# A helical minibinder against a Bacillota toxin 28 domain protein

The starting design is a 94-residue minibinder that rests its second and third helices against a bacterial toxin 28 domain-containing protein from Bacillota.

Target sequence, possibly one domain of the protein: MNALENTINDHLTDGDFSGTLRDLQGDPVPNGRGGYFDHLGEMQDSYKSLRKIKKALEGSLKNPNLSDVDRALLQEGLNKANSYINKIEELFDPYGGIN

Starting binder: SDEEALRRLRKELRKIQIKAIKAIKNKDLEGVRKLIHRVIALLRKINKAFKKAKEEDKPDFNEAYREAFKVLKVLNQAFIKFRKLKKAKKAKEN

On binder helix 2, R33 and H37 meet the target's C-terminal loop, while I40, R44 and N47 face the target stretch from D38 to D45. Binder helix 3 runs from target G34 and Y36, past target D23 and L24, to the same C-terminal loop. All structures and effects described here come from a prediction model rather than measurement, and real binding may differ.

Each mutant is made from the template, meaning the best design so far, and is compared with it. Replacements are always in the binder.

## Helix 3 along the target's loops

Y65F removes the hydroxyl from a tyrosine that lies against target Y36. Predicted affinity decreases sharply. The phenylalanine still meets target Y36, but neighbouring binder R66 loses its hydrogen bond to that residue, which suggests that a small change here can disturb the side chain next door.

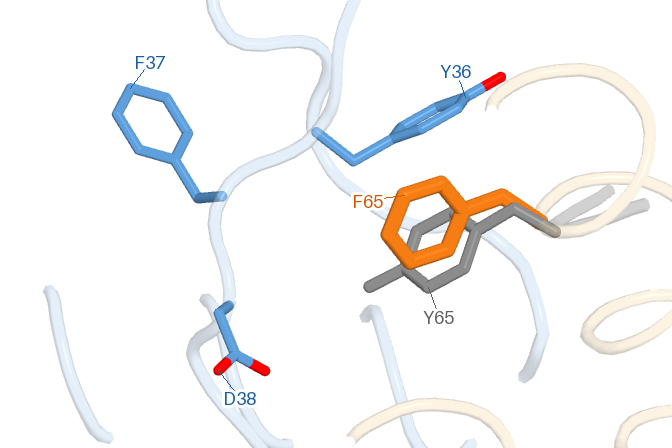
Y65F is shown with the old side chain in gray, the new one in orange, and target Y36, F37 and D38 in blue. Here and below, any dashes link polar atoms that lie close in one sampled model; a bond that most other predictions lack is treated as absent in the text.

Binder N76 hydrogen-bonds to the backbone of target L24 and rests against target Y95. N76L, which substitutes a nonpolar side chain of similar size, is predicted to be strongly deleterious. The model cannot place the mutant with confidence. Leucine probably leaves a target backbone group covered but without a polar partner.

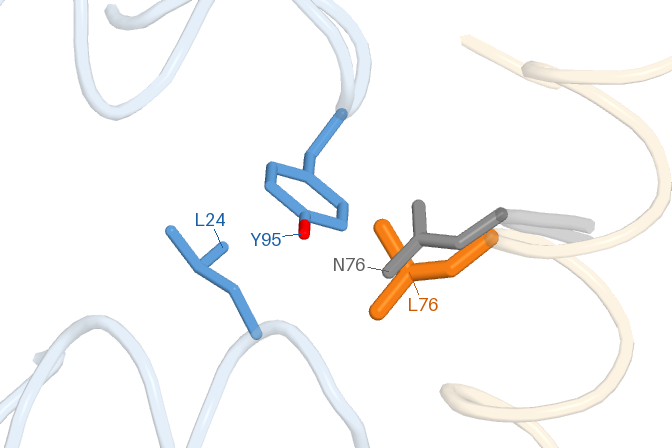
N76L is shown beside target L24 and Y95.

L72Y puts an aromatic ring where leucine only grazes target D23 and L24. The mutant is far inferior by the score, and no reliable binding arrangement emerges. Light contact need not mean spare room, and tyrosine may be too large for this space.

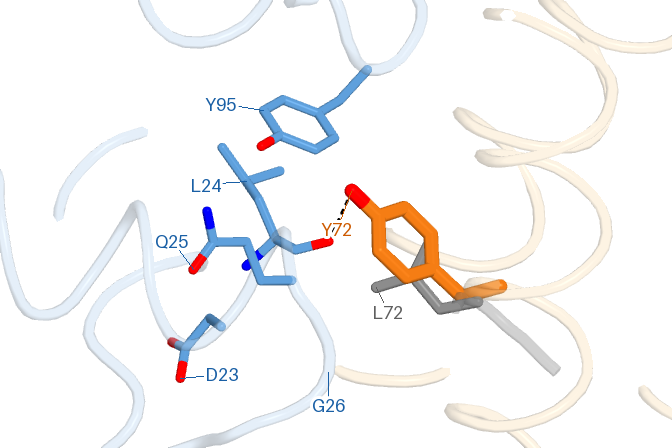
L72Y appears with target D23, L24, Q25, G26 and Y95.

Y65H offers target Y36 a smaller, more polar ring in place of the tyrosine beside it. Predicted affinity decreases. Histidine keeps the contact, but the hydrogen bond from binder R66 to target Y36 disappears, as it does with phenylalanine. That shared loss may contribute to both results.

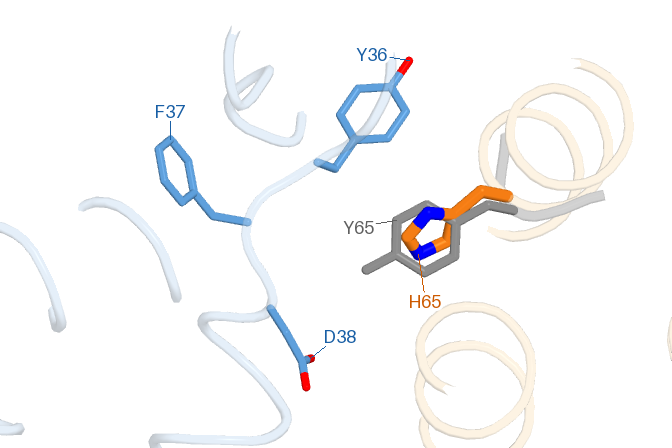
Y65H is drawn near target Y36, F37 and D38.

## Across the face of helices 2 and 3

R33S shortens an arginine that lies over target G96 in the C-terminal loop. The replacement is predicted to be highly deleterious, and the binder's position becomes uncertain. Glycine leaves the target backbone exposed, and serine is probably too short to cover it.

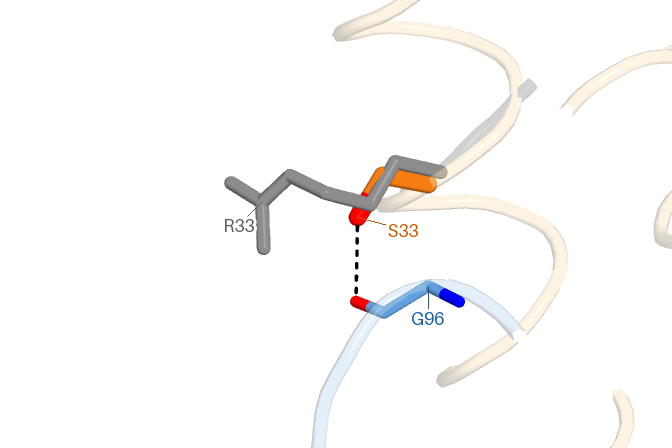
R33S is shown next to target G96.

Binder R44 forms a salt bridge with target D45, and both touches target G41 and hydrogen-bonds to its backbone. With R44F, predicted affinity decreases greatly. The model finds no dependable complex, plausibly because a phenyl ring supplies neither the charge nor the hydrogen bond.

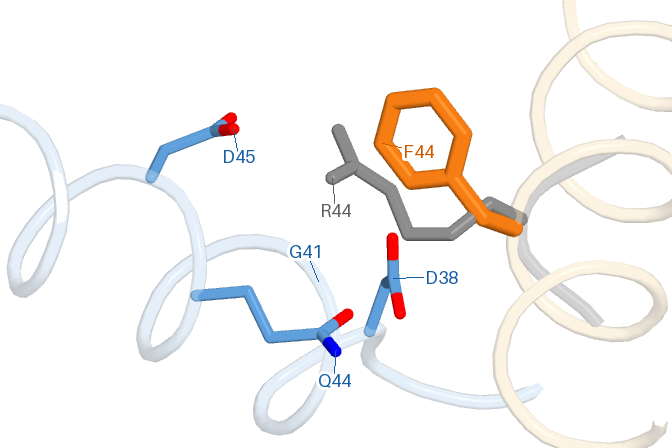
R44F appears among target D38, G41, Q44 and D45.

H37T replaces a histidine that hydrogen-bonds to the backbone of target G96 and G97, and also bonds to and leans against target N99. By the score, this mutant is far inferior. Threonine merely brushes target N99. Although polar, it seems to lack the reach needed to engage the loop.

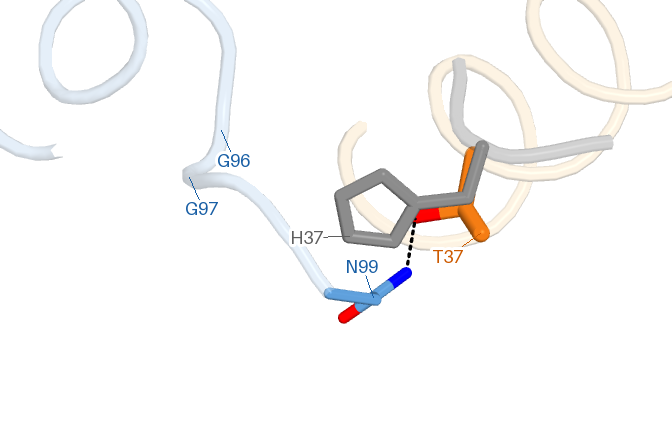
H37T is drawn with target G96, G97 and N99.

Binder F69 nestles against target D23, G26 and P28, and F69W enlarges its ring system. This is predicted to be severely deleterious, leaving no well-defined docking position. The target surface may accommodate a single ring but not the wider indole.

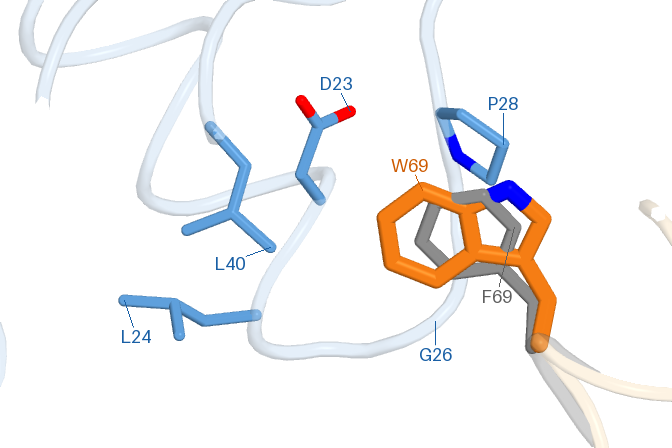
F69W is shown with target D23, L24, G26, P28 and L40.

R83Y changes an arginine that holds target D93 through a salt bridge and a backbone hydrogen bond. Predicted affinity decreases. Tyrosine makes no lasting contact, although binder I80 now touches target P94. The cost could come from the bulky ring or from the lost bonds, and this mutant does not separate the two.

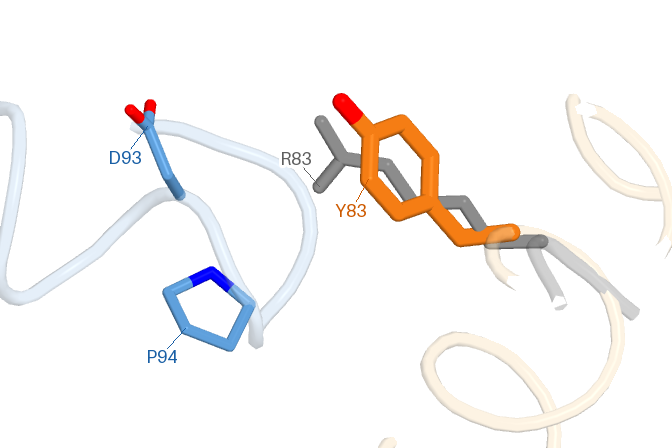
R83Y appears beside target D93 and P94.

## Helix 2 at the acidic patch

R44M keeps a long, flexible side chain but removes the charged group at the contact with target G41 and D45. The mutant is markedly inferior by the score and cannot be placed reliably. Length and flexibility apparently do not substitute for arginine's polar interactions.

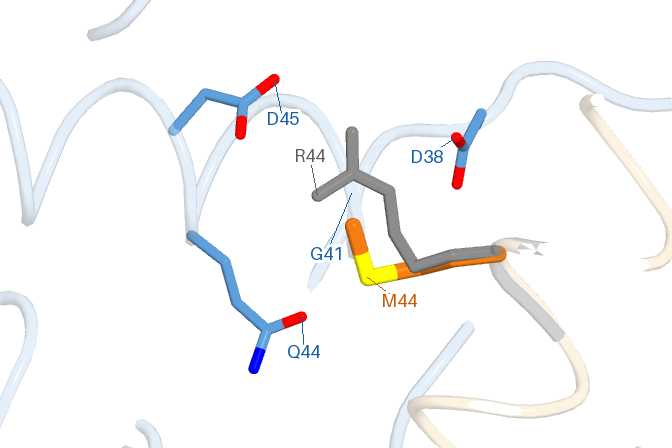
R44M is drawn near target D38, G41, Q44 and D45.

R44Y exchanges the same arginine, with its bonds to target G41 and D45, for a ring bearing a hydroxyl. Predicted affinity decreases steeply. Tyrosine touches both residues and hydrogen-bonds to target D45. Elsewhere, binder Y65 gains a hydrogen bond to target D38, and binder L72 settles against target L24. These additions do not rescue the mutant, which points to positive charge as the important property at this acidic patch.

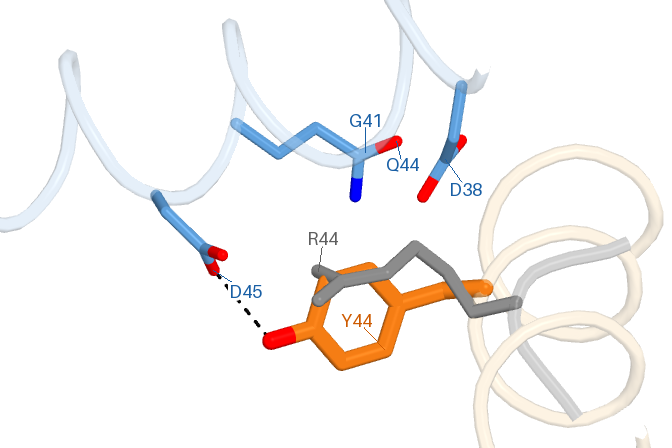
R44Y is shown among target D38, G41, Q44 and D45.

## Around target Y95 and Y36, and beyond the interface

I36S puts a small polar residue in place of an isoleucine that makes only glancing contact with target Y95. Predicted affinity increases greatly, and this mutant replaces the starting design as the template. Serine also just skims target Y95, while binder I80 gains contact with that ring and binder H37 loses its hydrogen bond to the backbone of target G96. Removing bulk may let the helices settle differently, but the contacts do not explain so large a gain.

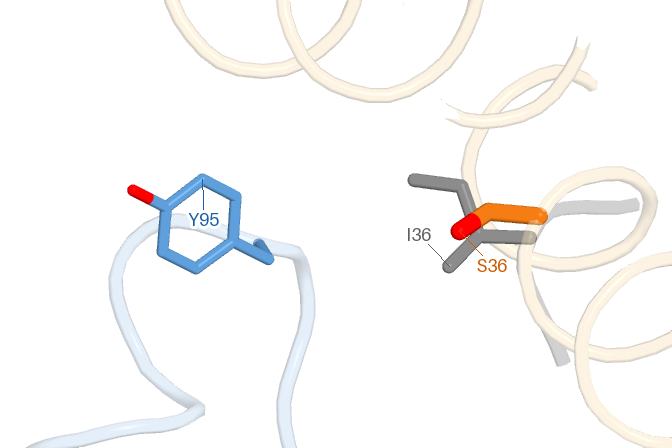
I36S appears next to target Y95.

Y65L, made on the template carrying S36, trades the ring that lies against target Y36 for a branched aliphatic side chain. It is predicted to be neutral, so the template keeps Y65. Leucine hardly reaches target Y36, yet binder R66 loses no hydrogen bond. Preserving that bond may matter more than having a ring, though the change of template complicates comparison with Y65F and Y65H.

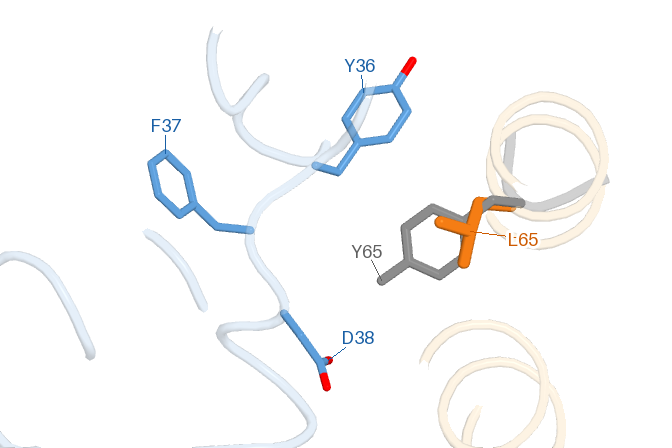
Y65L is drawn with target Y36, F37 and D38.

E4A removes a negative charge from binder helix 1, where the glutamate has no persistent contact with the target. Predicted affinity is essentially unchanged, and the replacement is not kept. Alanine likewise stays clear of the target. Binder R44 gains a salt bridge with target D38, a reminder that an extra modelled contact need not bring an advantage.

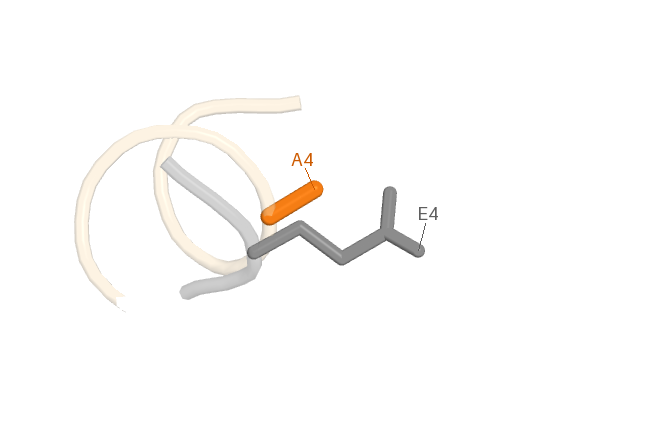
E4A is shown with no target residue close enough to be drawn.

N76Y introduces a large ring where asparagine bonds to the backbone of target L24 and touches target Y95. The mutant is far inferior by the score, with no trustworthy placement on the target. Together with N76L, this suggests that the site needs a compact hydrogen-bonding group.

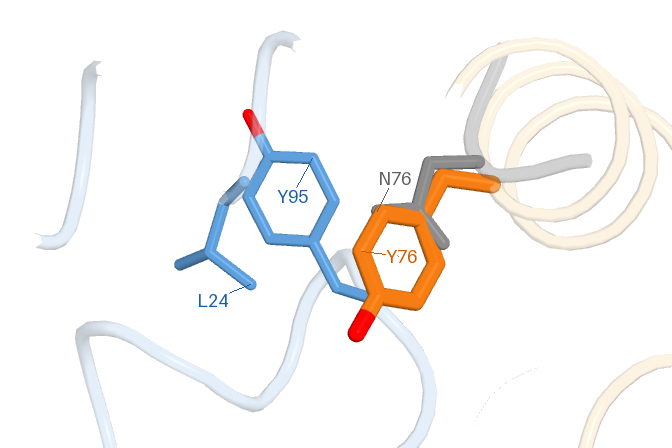
N76Y appears with target L24 and Y95.

## From the acidic patch to the C-terminal loop

In the current template, binder R44 lies against target G41 and pairs with target D45. R44A trims it to a methyl group and is predicted to be strongly deleterious. Alanine maintains no contact with the target. Since so small a residue is unlikely to clash, the simplest reading of all the replacements here is that arginine's own interactions are needed.

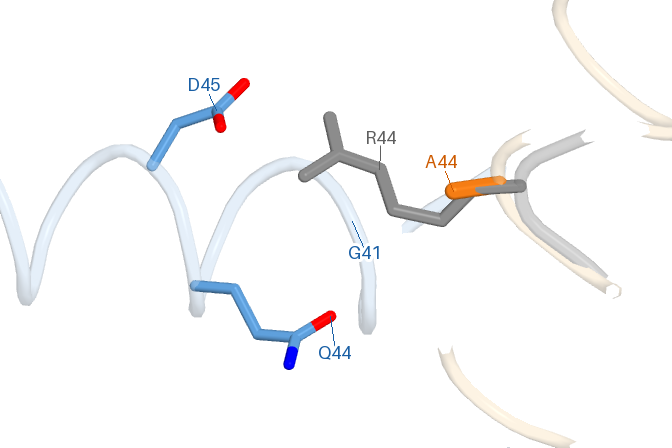
R44A is drawn near target G41, Q44 and D45.

I40R places a long, charged side chain where isoleucine makes a hydrophobic contact with target L40. The replacement is predicted to be beneficial and joins I36S in the template. Arginine lies against target F92 and hydrogen-bonds to the backbone of target Y95 and G97. Binder R33 and H37 gain hydrogen bonds to the backbone of target G96 and N99, respectively, and binder R44 adds a salt bridge with target D38. Arginine probably suits this site because it can reach the loop's carbonyl oxygens and donate hydrogen bonds to them.

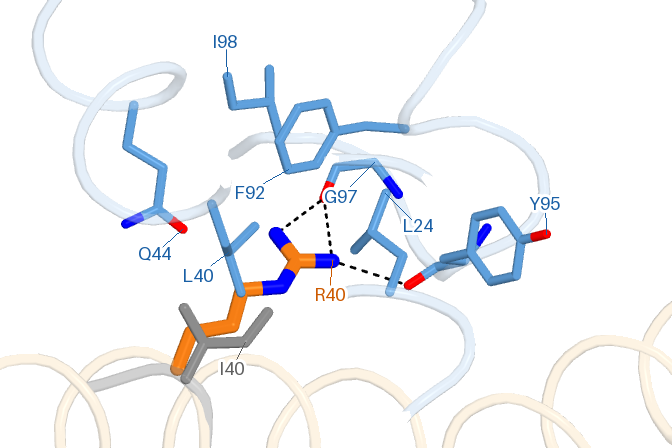
I40R is shown with nearby target residues, including L40, F92, Y95 and G97.

R83V substitutes a short, nonpolar residue for the arginine that touches target D93, pairs with its charge and bonds to its backbone. The mutant is about equal by the score, and the template retains R83. Valine has no sustained target contact, so those interactions seem dispensable, at least with S36 and R40 present. The earlier cost of R83Y may reflect the ring itself or the different template.

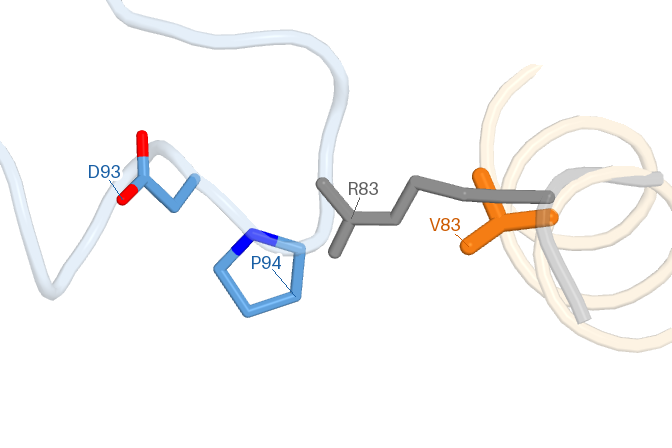
R83V appears beside target D93 and P94.

R40H shortens the side chain that touches target F92 and bonds to the backbone of target Y95 and G97. Predicted affinity decreases, so R40 stays. Histidine contacts target L40 and F92 but makes neither backbone bond. Binder R33 also loses its hydrogen bonds to the backbone of target G96 and N99. Binder H37 gives up its bond to the backbone of target N99, bonding instead to that residue's side chain and to the backbone of target G96. The advantage of arginine therefore seems to lie in reaching the loop backbone, more than in covering target F92.

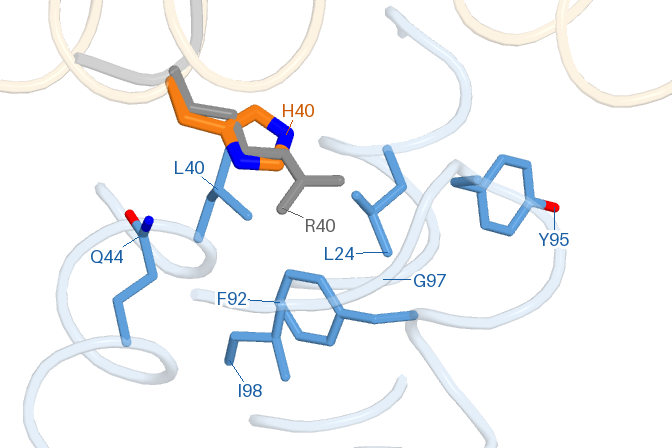
R40H is drawn with nearby target residues, including L40, F92, Y95 and G97.

## The whole interface

The best design overall is I36S+I40R. It is far superior to the starting design by the score, and its interface is predicted with confidence.

Final binder: SDEEALRRLRKELRKIQIKAIKAIKNKDLEGVRKLSHRVRALLRKINKAFKKAKEEDKPDFNEAYREAFKVLKVLNQAFIKFRKLKKAKKAKEN

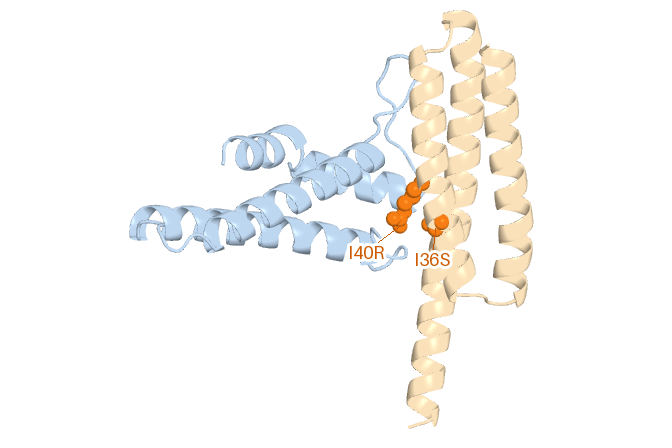
The final complex is shown with the target in pale blue, the binder in pale orange, and the changed binder side chains S36 and R40 as orange spheres.

The predictions favor a binder that grips the backbone of the target's C-terminal loop with hydrogen-bond donors long enough to reach it: R33, H37 and R40. Beside them, binder position 36 does much better with a small serine than with isoleucine. Facing target D38 and D45, binder position 44 calls for arginine, with aromatic, flexible and small uncharged alternatives all strongly disfavored.

Along helix 3, the predictions favor a close match in size: phenylalanine at 69, leucine at 72, and a compact asparagine at 76 to bond with the backbone of target L24. Binder position 65 tolerates leucine and position 83 tolerates valine in the templates where they are tested, though the bond from binder R66 to target Y36 appears worth preserving. The changes to avoid, by these predictions, are larger rings in the middle of helix 3, shorter side chains at the donors facing the C-terminal loop, and loss of the positive charge at the acidic patch.